Scientist: The target is an N-acetylmuramoyl-L-alanine amidase from Streptomyces: MSTRTGPQKYPGANRDHWYQTRFGGDRMEVNVVVLHTTEGRSLPDYQGGAVAPNLTAVPDLAARKLKWYQHFDIDISSRALANLRGGVETNTLNVCQVELVGTCAPETHTKWKTGDKSHVYWPKAPEWALREVASFLAWAHLHHDVPLRGPALWPAYPKSYGNGGGQRMSFSRWNSFRGVCGHMHVPENLHGDPGAIDFDTLIGYAKSAAQD

The starting minibinder is: KQELIEKIAEELAEFIDKNEPKIKVEYFTKSTLKQSFLAYLYENGLPVLFLFFTDEEEQEILKLAKEKVKEIREKR

Predicted complex (target, then binder):
Amino acid sequence: MSTRTGPQKYPGANRDHWYQTRFGGDRMEVNVVVLHTTEGRSLPDYQGGAVAPNLTAVPDLAARKLKWYQHFDIDISSRALANLRGGVETNTLNVCQVELVGTCAPETHTKWKTGDKSHVYWPKAPEWALREVASFLAWAHLHHDVPLRGPALWPAYPKSYGNGGGQRMSFSRWNSFRGVCGHMHVPENLHGDPGAIDFDTLIGYAKSAAQD
Amino acid sequence: KQELIEKIAEELAEFIDKNEPKIKVEYFTKSTLKQSFLAYLYENGLPVLFLFFTDEEEQEILKLAKEKVKEIREKR
């Protein structure tokens, strides 16, 4: 039976879009963080919360910060992964889900850049954005025992979509996995976010932040 | 250009239904539909078409594709 250990609210996160009341999840003990990109430029409405993650990070490019929104307690399962009946558990048991507002797709980045639409392209995210994500990962490590490691392969979107990119975990590996991965690594899911983010740098920043 | 939008939306809907047959239509968000659209274009050798459409035209393609997935499944 799961126990909810550690702080349940990320310090400074805005809770004005709290979906847990309506979409109560299962109690769990987090030891995995799954990173997503929203593929939009603003806070999604998540269909009233029906597909919401635990947290959403919204870039403020002028301030060079992320505005964090929290929708569920850390140890309450959220709704951002496909969780097929008769398959493996993907949303429940141990996963904290984080949506990063922006795009992982080079084609979307090109289109938004051409259209002069400010955004974060996460594979080339600025250092301040990666450090903000790293601070969350360090916090999850210190307070919820999330290991600061993850898969080796982070193919670029669209190669990361589907099952052909070589990065998606087997059921066996997923069931034993602890650490940080992308939506693109989760079995029975087809989405290819967060693409070719600089995962080694991100984890390096998180390890440094956890030492402080 | 509207005829092309509708043709692409039909093909995209078939692509989505083939690849995500068990995902309920109400769970298809703008984000998930956009990822499917880019993957569809890539798989069909058409990635240049993504840049051809305005954001508004893209959103229309995604909306129509979602509606057409619903229609495909209702005929089943």

Colleague: All structures and binding outcomes here are computed predictions, not measurements.

Scientist: The first round is p.Gln35Met. In the binder's second helix, Gln35 packs against target Glu39, Tyr157 and His191, and its hydrogen bonds include Gly192 and Asp193.

Colleague: The change is predicted to be neutral, so the starting design remains the parent. Methionine trades those two bonds for packing on the same residues, apparently an even exchange.

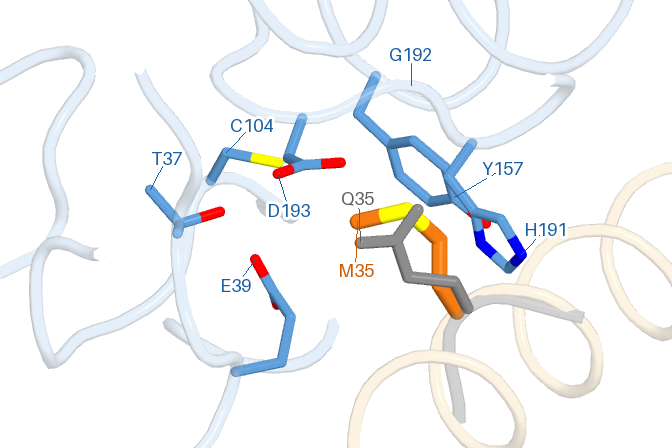
Position 35 in p.Gln35Met near target Glu39, Tyr157 and His191, with the old side chain gray, the new orange and target residues blue. Only one of the repeated predictions is pictured each time, with dashes for its possible hydrogen bonds; the text goes by what most predictions agree on, which may be fewer bonds.

Scientist: What about p.Gln35Met together with p.Phe50Ile? Phe50, in the third helix, rests on target Glu107, Thr108 and Lys111.

Colleague: The pair is predicted to boost binding and becomes the parent. Ile50 touches only target Glu107, but binder Pro47 and Leu51 gain packing on Glu107 and Thr110. Since Met35 alone made little difference, the smaller isoleucine may help this helix settle.

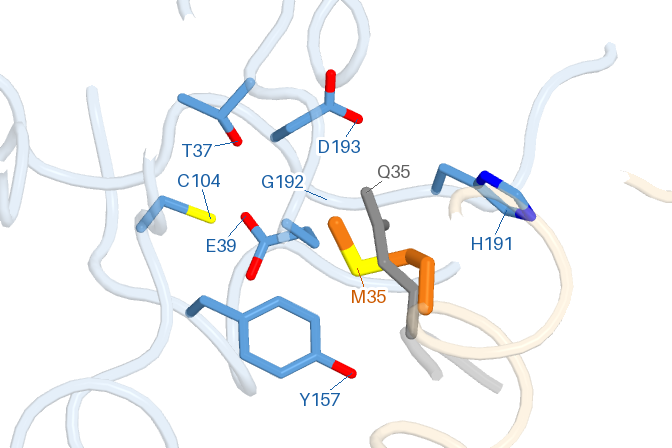
The p.Gln35Met change beside target Glu39, Tyr157 and Asp193.

Scientist: Next come p.Ala39Lys and p.Ile50Glu. Ala39 lies against target Tyr161 and makes a backbone hydrogen bond with Tyr157, while Ile50 meets Glu107.

Colleague: They are predicted to be strongly deleterious, with no reliable bound arrangement. Lysine could crowd the target's tyrosines, or glutamate could repel its Glu107.

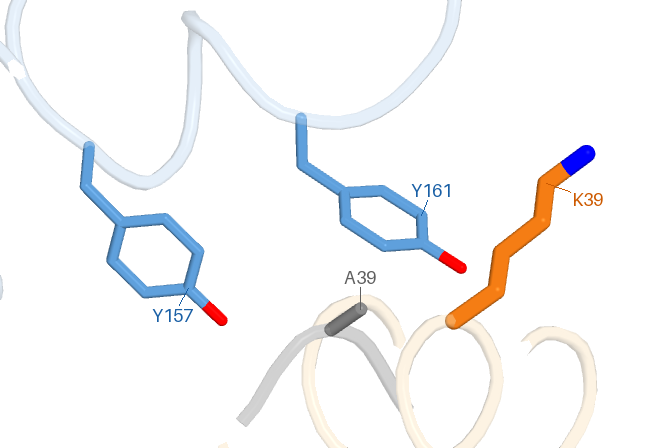
The p.Ala39Lys change with target Tyr157 and Tyr161.

Scientist: And p.Lys22Tyr with p.Phe28Ala? Both are loop positions: Lys22 touches target Leu84, and Phe28 has a backbone hydrogen bond with Gln47.

Colleague: Predicted binding falls sharply, and the binder's placement becomes uncertain. Alanine could still make a backbone bond, so lost support for the loop or tyrosine's bulk may be responsible.

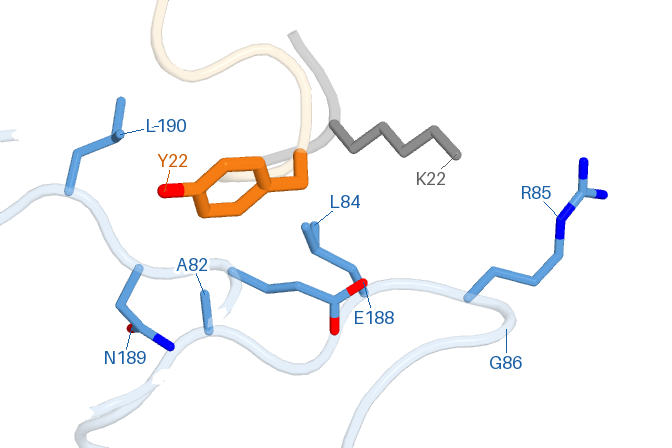
The p.Lys22Tyr change near target Leu84, Arg85 and Leu190.

Scientist: Now p.Glu20Tyr, p.Glu26Lys and p.Lys30Tyr. Loop residues Glu20 and Glu26 graze target His191 and Gln47 respectively, and Lys30 in the second helix has no consistent partner.

Colleague: This trio is predicted to boost binding greatly and gives the new parent. Tyr20 hydrogen-bonds to target Tyr161 and packs on Leu190, Tyr30 leans on Glu39, and Lys26 still only brushes Gln47. The rings plausibly fill unused surface, though no single change can take the credit.

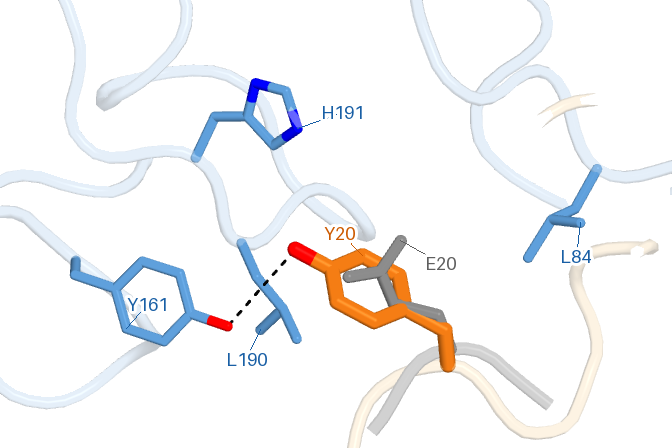
The p.Glu20Tyr change with target Tyr161, Leu190 and His191.

Scientist: What of p.Tyr20His, p.Met35Asp and p.Asp55Glu? Tyr20 has those contacts, Met35 packs among target Glu39, Tyr157, Tyr161, Gly192 and Asp193, and fourth-helix Asp55 pairs with Arg41 and Lys111.

Colleague: The set is predicted to diminish binding severely. His20 has no lasting contact, and Glu55 keeps target Arg41 and bonds to Trp112 but loses Lys111. Asp35 bonds to target Tyr157 but brings negative charge near Glu39 and Asp193. Any of these could contribute.

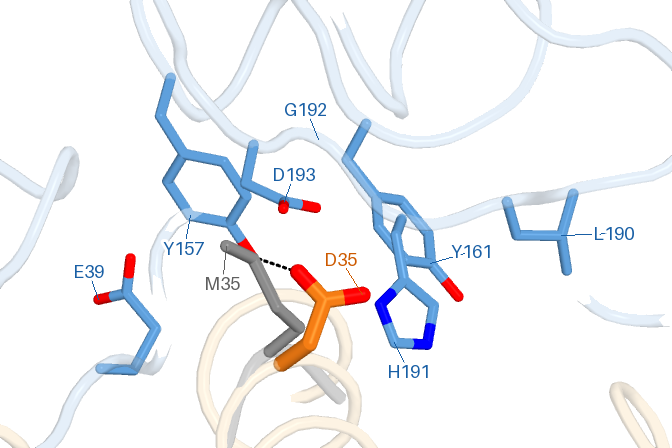
The p.Met35Asp change among target Glu39, Tyr157 and Asp193.

Scientist: Then p.Lys34Arg, where the second-helix lysine lies against target Glu39?

Colleague: Predicted binding is essentially unchanged, and the parent stays. Arginine hydrogen-bonds to target Thr108 but approaches the positive Lys111, and binder Tyr20 loses its bond to Tyr161. Gains and losses may cancel.

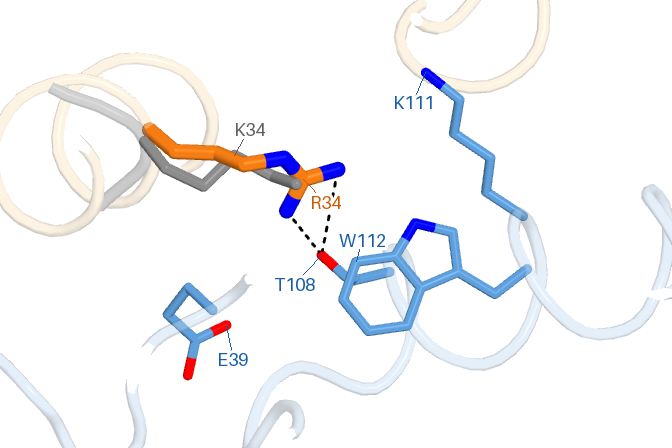
The p.Lys34Arg change near target Glu39, Thr108 and Lys111.

Scientist: How does p.Ile50Phe fare? In this parent, Ile50 touches target Glu107 and has a backbone hydrogen bond with Lys111.

Colleague: It is predicted to be neutral, so isoleucine stays. The ring adds packing on target Thr108 and Lys111, while binder Pro47 loses Glu107. Isoleucine's earlier advantage seems to depend on the surrounding sequence.

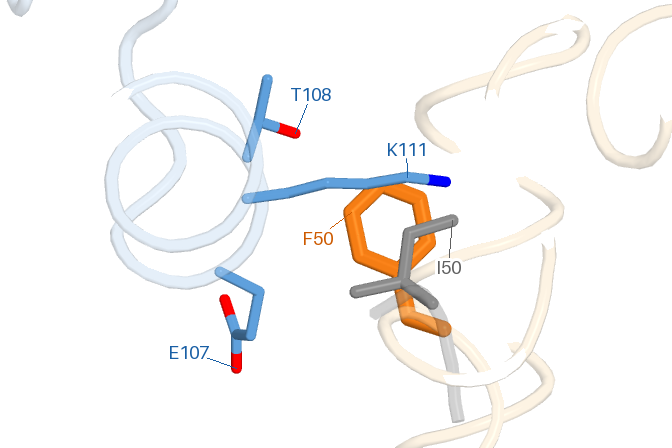
The p.Ile50Phe change with target Glu107, Thr108 and Lys111.

Scientist: And p.Ile50Asp, replacing that same isoleucine beside target Glu107?

Colleague: That is predicted to be highly deleterious, leaving no dependable model of the complex. Aspartate probably gives up nonpolar packing while facing a like charge.

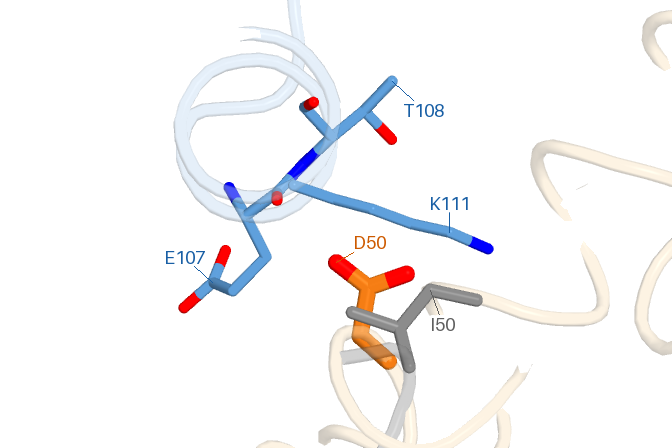
The p.Ile50Asp change overlaid on the parent's pose, near target Glu107 and Lys111.

Scientist: Next is p.Tyr42Leu. This second-helix tyrosine hydrogen-bonds to target Glu107 and packs against it, Tyr157 and Pro158.

Colleague: It is predicted to diminish binding. Leucine retains only target Pro158, likely because it lacks the reach and hydroxyl needed to span the site.

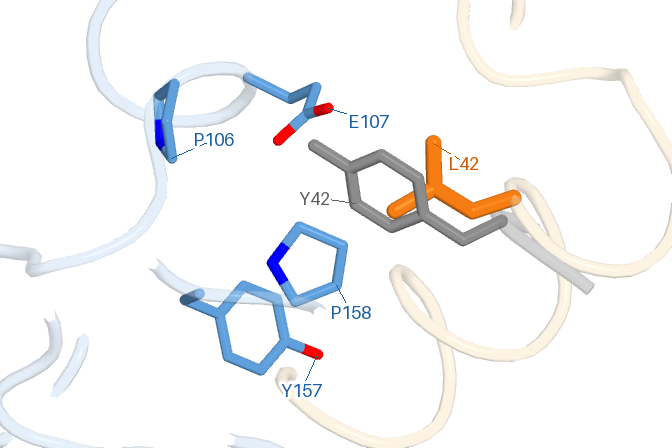
The p.Tyr42Leu change with target Glu107, Tyr157 and Pro158.

Scientist: What about p.Tyr42Phe at that site, plus p.Thr29Asp in the loop, where threonine touches target Val51?

Colleague: Together they are predicted to be very deleterious, and no trustworthy pose emerges. Phenylalanine cannot hydrogen-bond to target Glu107, and aspartate puts charge beside nonpolar Val51. Their effects cannot be separated.

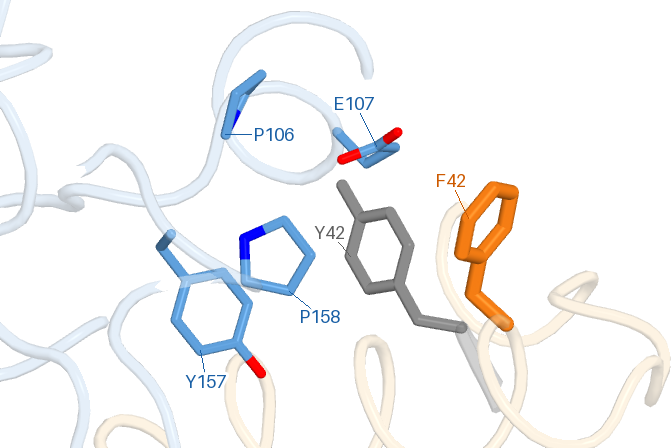
The p.Tyr42Phe change overlaid on the parent's pose, near target Glu107, Tyr157 and Pro158.

Scientist: Now p.Met35Val, p.Ile50Met and p.Glu58Gln. Met35 sits by target Tyr157, Ile50 by Glu107, and fourth-helix Glu58 forms a salt bridge with Lys111.

Colleague: Expected binding drops steeply, with no convincing docked position. Short, branched valine may underfill methionine's site, and glutamine removes a charge pair. The part played by Met50 is unclear.

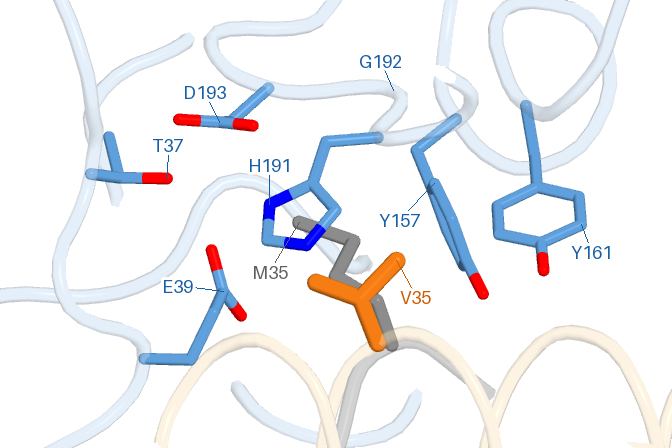
The p.Met35Val change overlaid on the parent's pose, among target Glu39, Tyr157 and Asp193.

Scientist: And p.Phe28Glu, p.Leu51Glu and p.Glu58Gln? Phe28 has its backbone bond with target Gln47, third-helix Leu51 packs on Thr110 and Lys111, and Glu58 pairs with Lys111.

Colleague: These are predicted to diminish binding drastically, leaving the pose unresolved. Charging two hydrophobic positions could disturb both fold and interface, on top of the missing salt bridge.

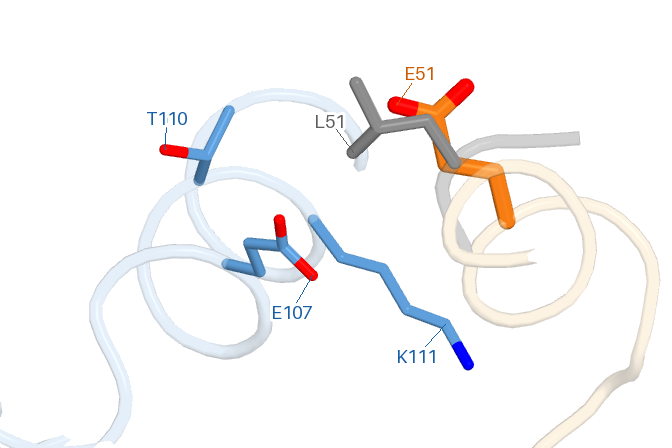
The p.Leu51Glu change with target Glu107, Thr110 and Lys111.

Scientist: What does p.Phe28His do alone, given that phenylalanine's only contact is that backbone bond with target Gln47?

Colleague: It is predicted to be strongly deleterious. His28 scarcely reaches target Gln47, and binder Asn19 and Tyr20 lose their hydrogen bonds to Tyr161. Direct side-chain contacts do not explain this; phenylalanine may hold the loop in shape.

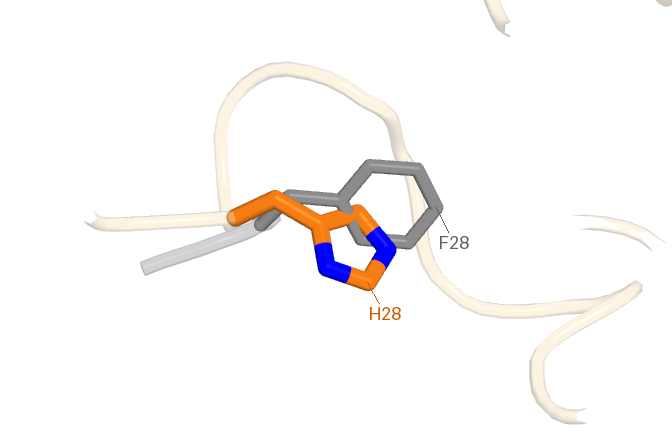
The p.Phe28His change, with no target residue close enough to draw.

Scientist: Next door is p.Thr29Ser, removing a methyl group from the residue that rests on target Val51.

Colleague: This is predicted to be beneficial and is carried forward. Serine only skims target Gln47 and Val51, while binder Tyr27 gains packing on Val51. The smaller residue perhaps makes room for that ring.

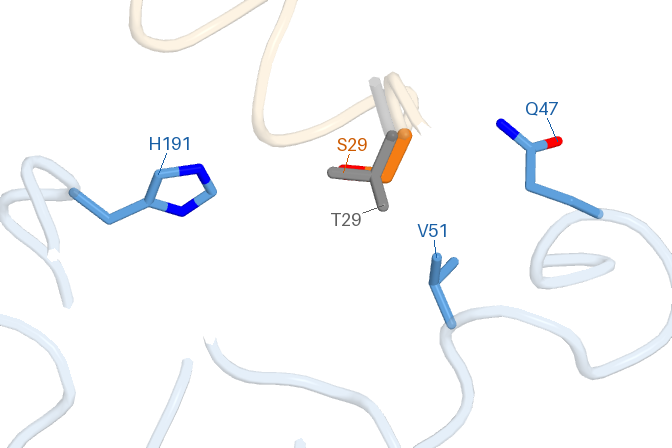
The p.Thr29Ser change near target Gln47 and Val51.

Scientist: And p.Asp55Ser? In this parent, Asp55 forms salt bridges with target Lys111 and Lys117.

Colleague: A large loss of binding is predicted. Serine hardly contacts target Lys111 and both bridges disappear, suggesting this patch needs a negative partner.

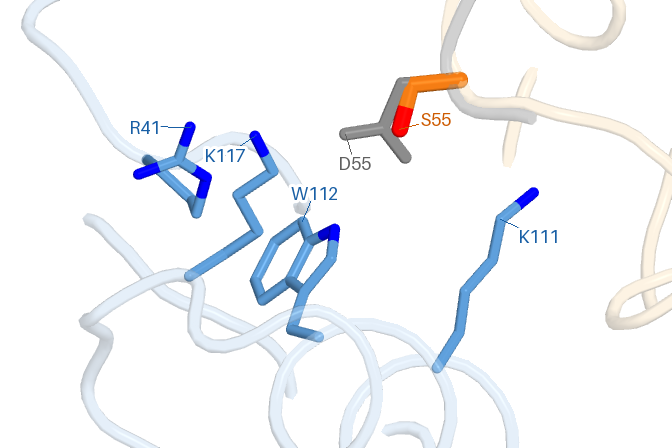
The p.Asp55Ser change near target Lys111 and Lys117.

Scientist: Which design comes out best overall?

Colleague: The one carrying p.Glu20Tyr, p.Glu26Lys, p.Thr29Ser, p.Lys30Tyr, p.Gln35Met and p.Phe50Ile. It is predicted to bind far better than the start, with a confidently modelled interface.

Its sequence is: KQELIEKIAEELAEFIDKNYPKIKVKYFSYSTLKMSFLAYLYENGLPVLILFFTDEEEQEILKLAKEKVKEIREKR

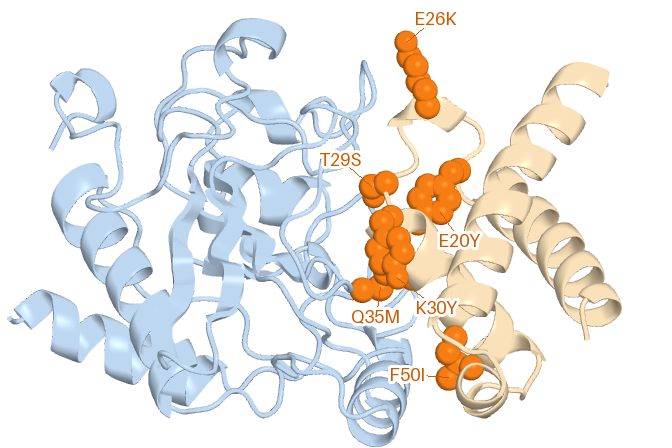
The final complex, with the target pale blue, the binder pale orange and side chains differing from the start as orange spheres.

Scientist: So what does this target want from a binder?

Colleague: The predictions favor a second helix nestled against target Tyr157, with methionine or glutamine at binder position 35 and tyrosine at 42 reaching target Glu107. Binder position 50 suits isoleucine or phenylalanine, and acidic residues at 55 and 58 complement target Lys111, with 55 also reaching Lys117. The binder's loop favors Phe28 and a small Ser29. Tyrosines at 20 and 30 cover target Tyr161, Leu190 and Glu39, though their support comes from combined changes, as does the case for keeping binder Ala39 and Leu51.

On the binder, the predictions argue against aspartate at 50, leucine at 42, histidine at 28 and an uncharged serine at 55. Less certainly, they discourage acids at 29, 35 and 51 and a long, charged side chain at 39.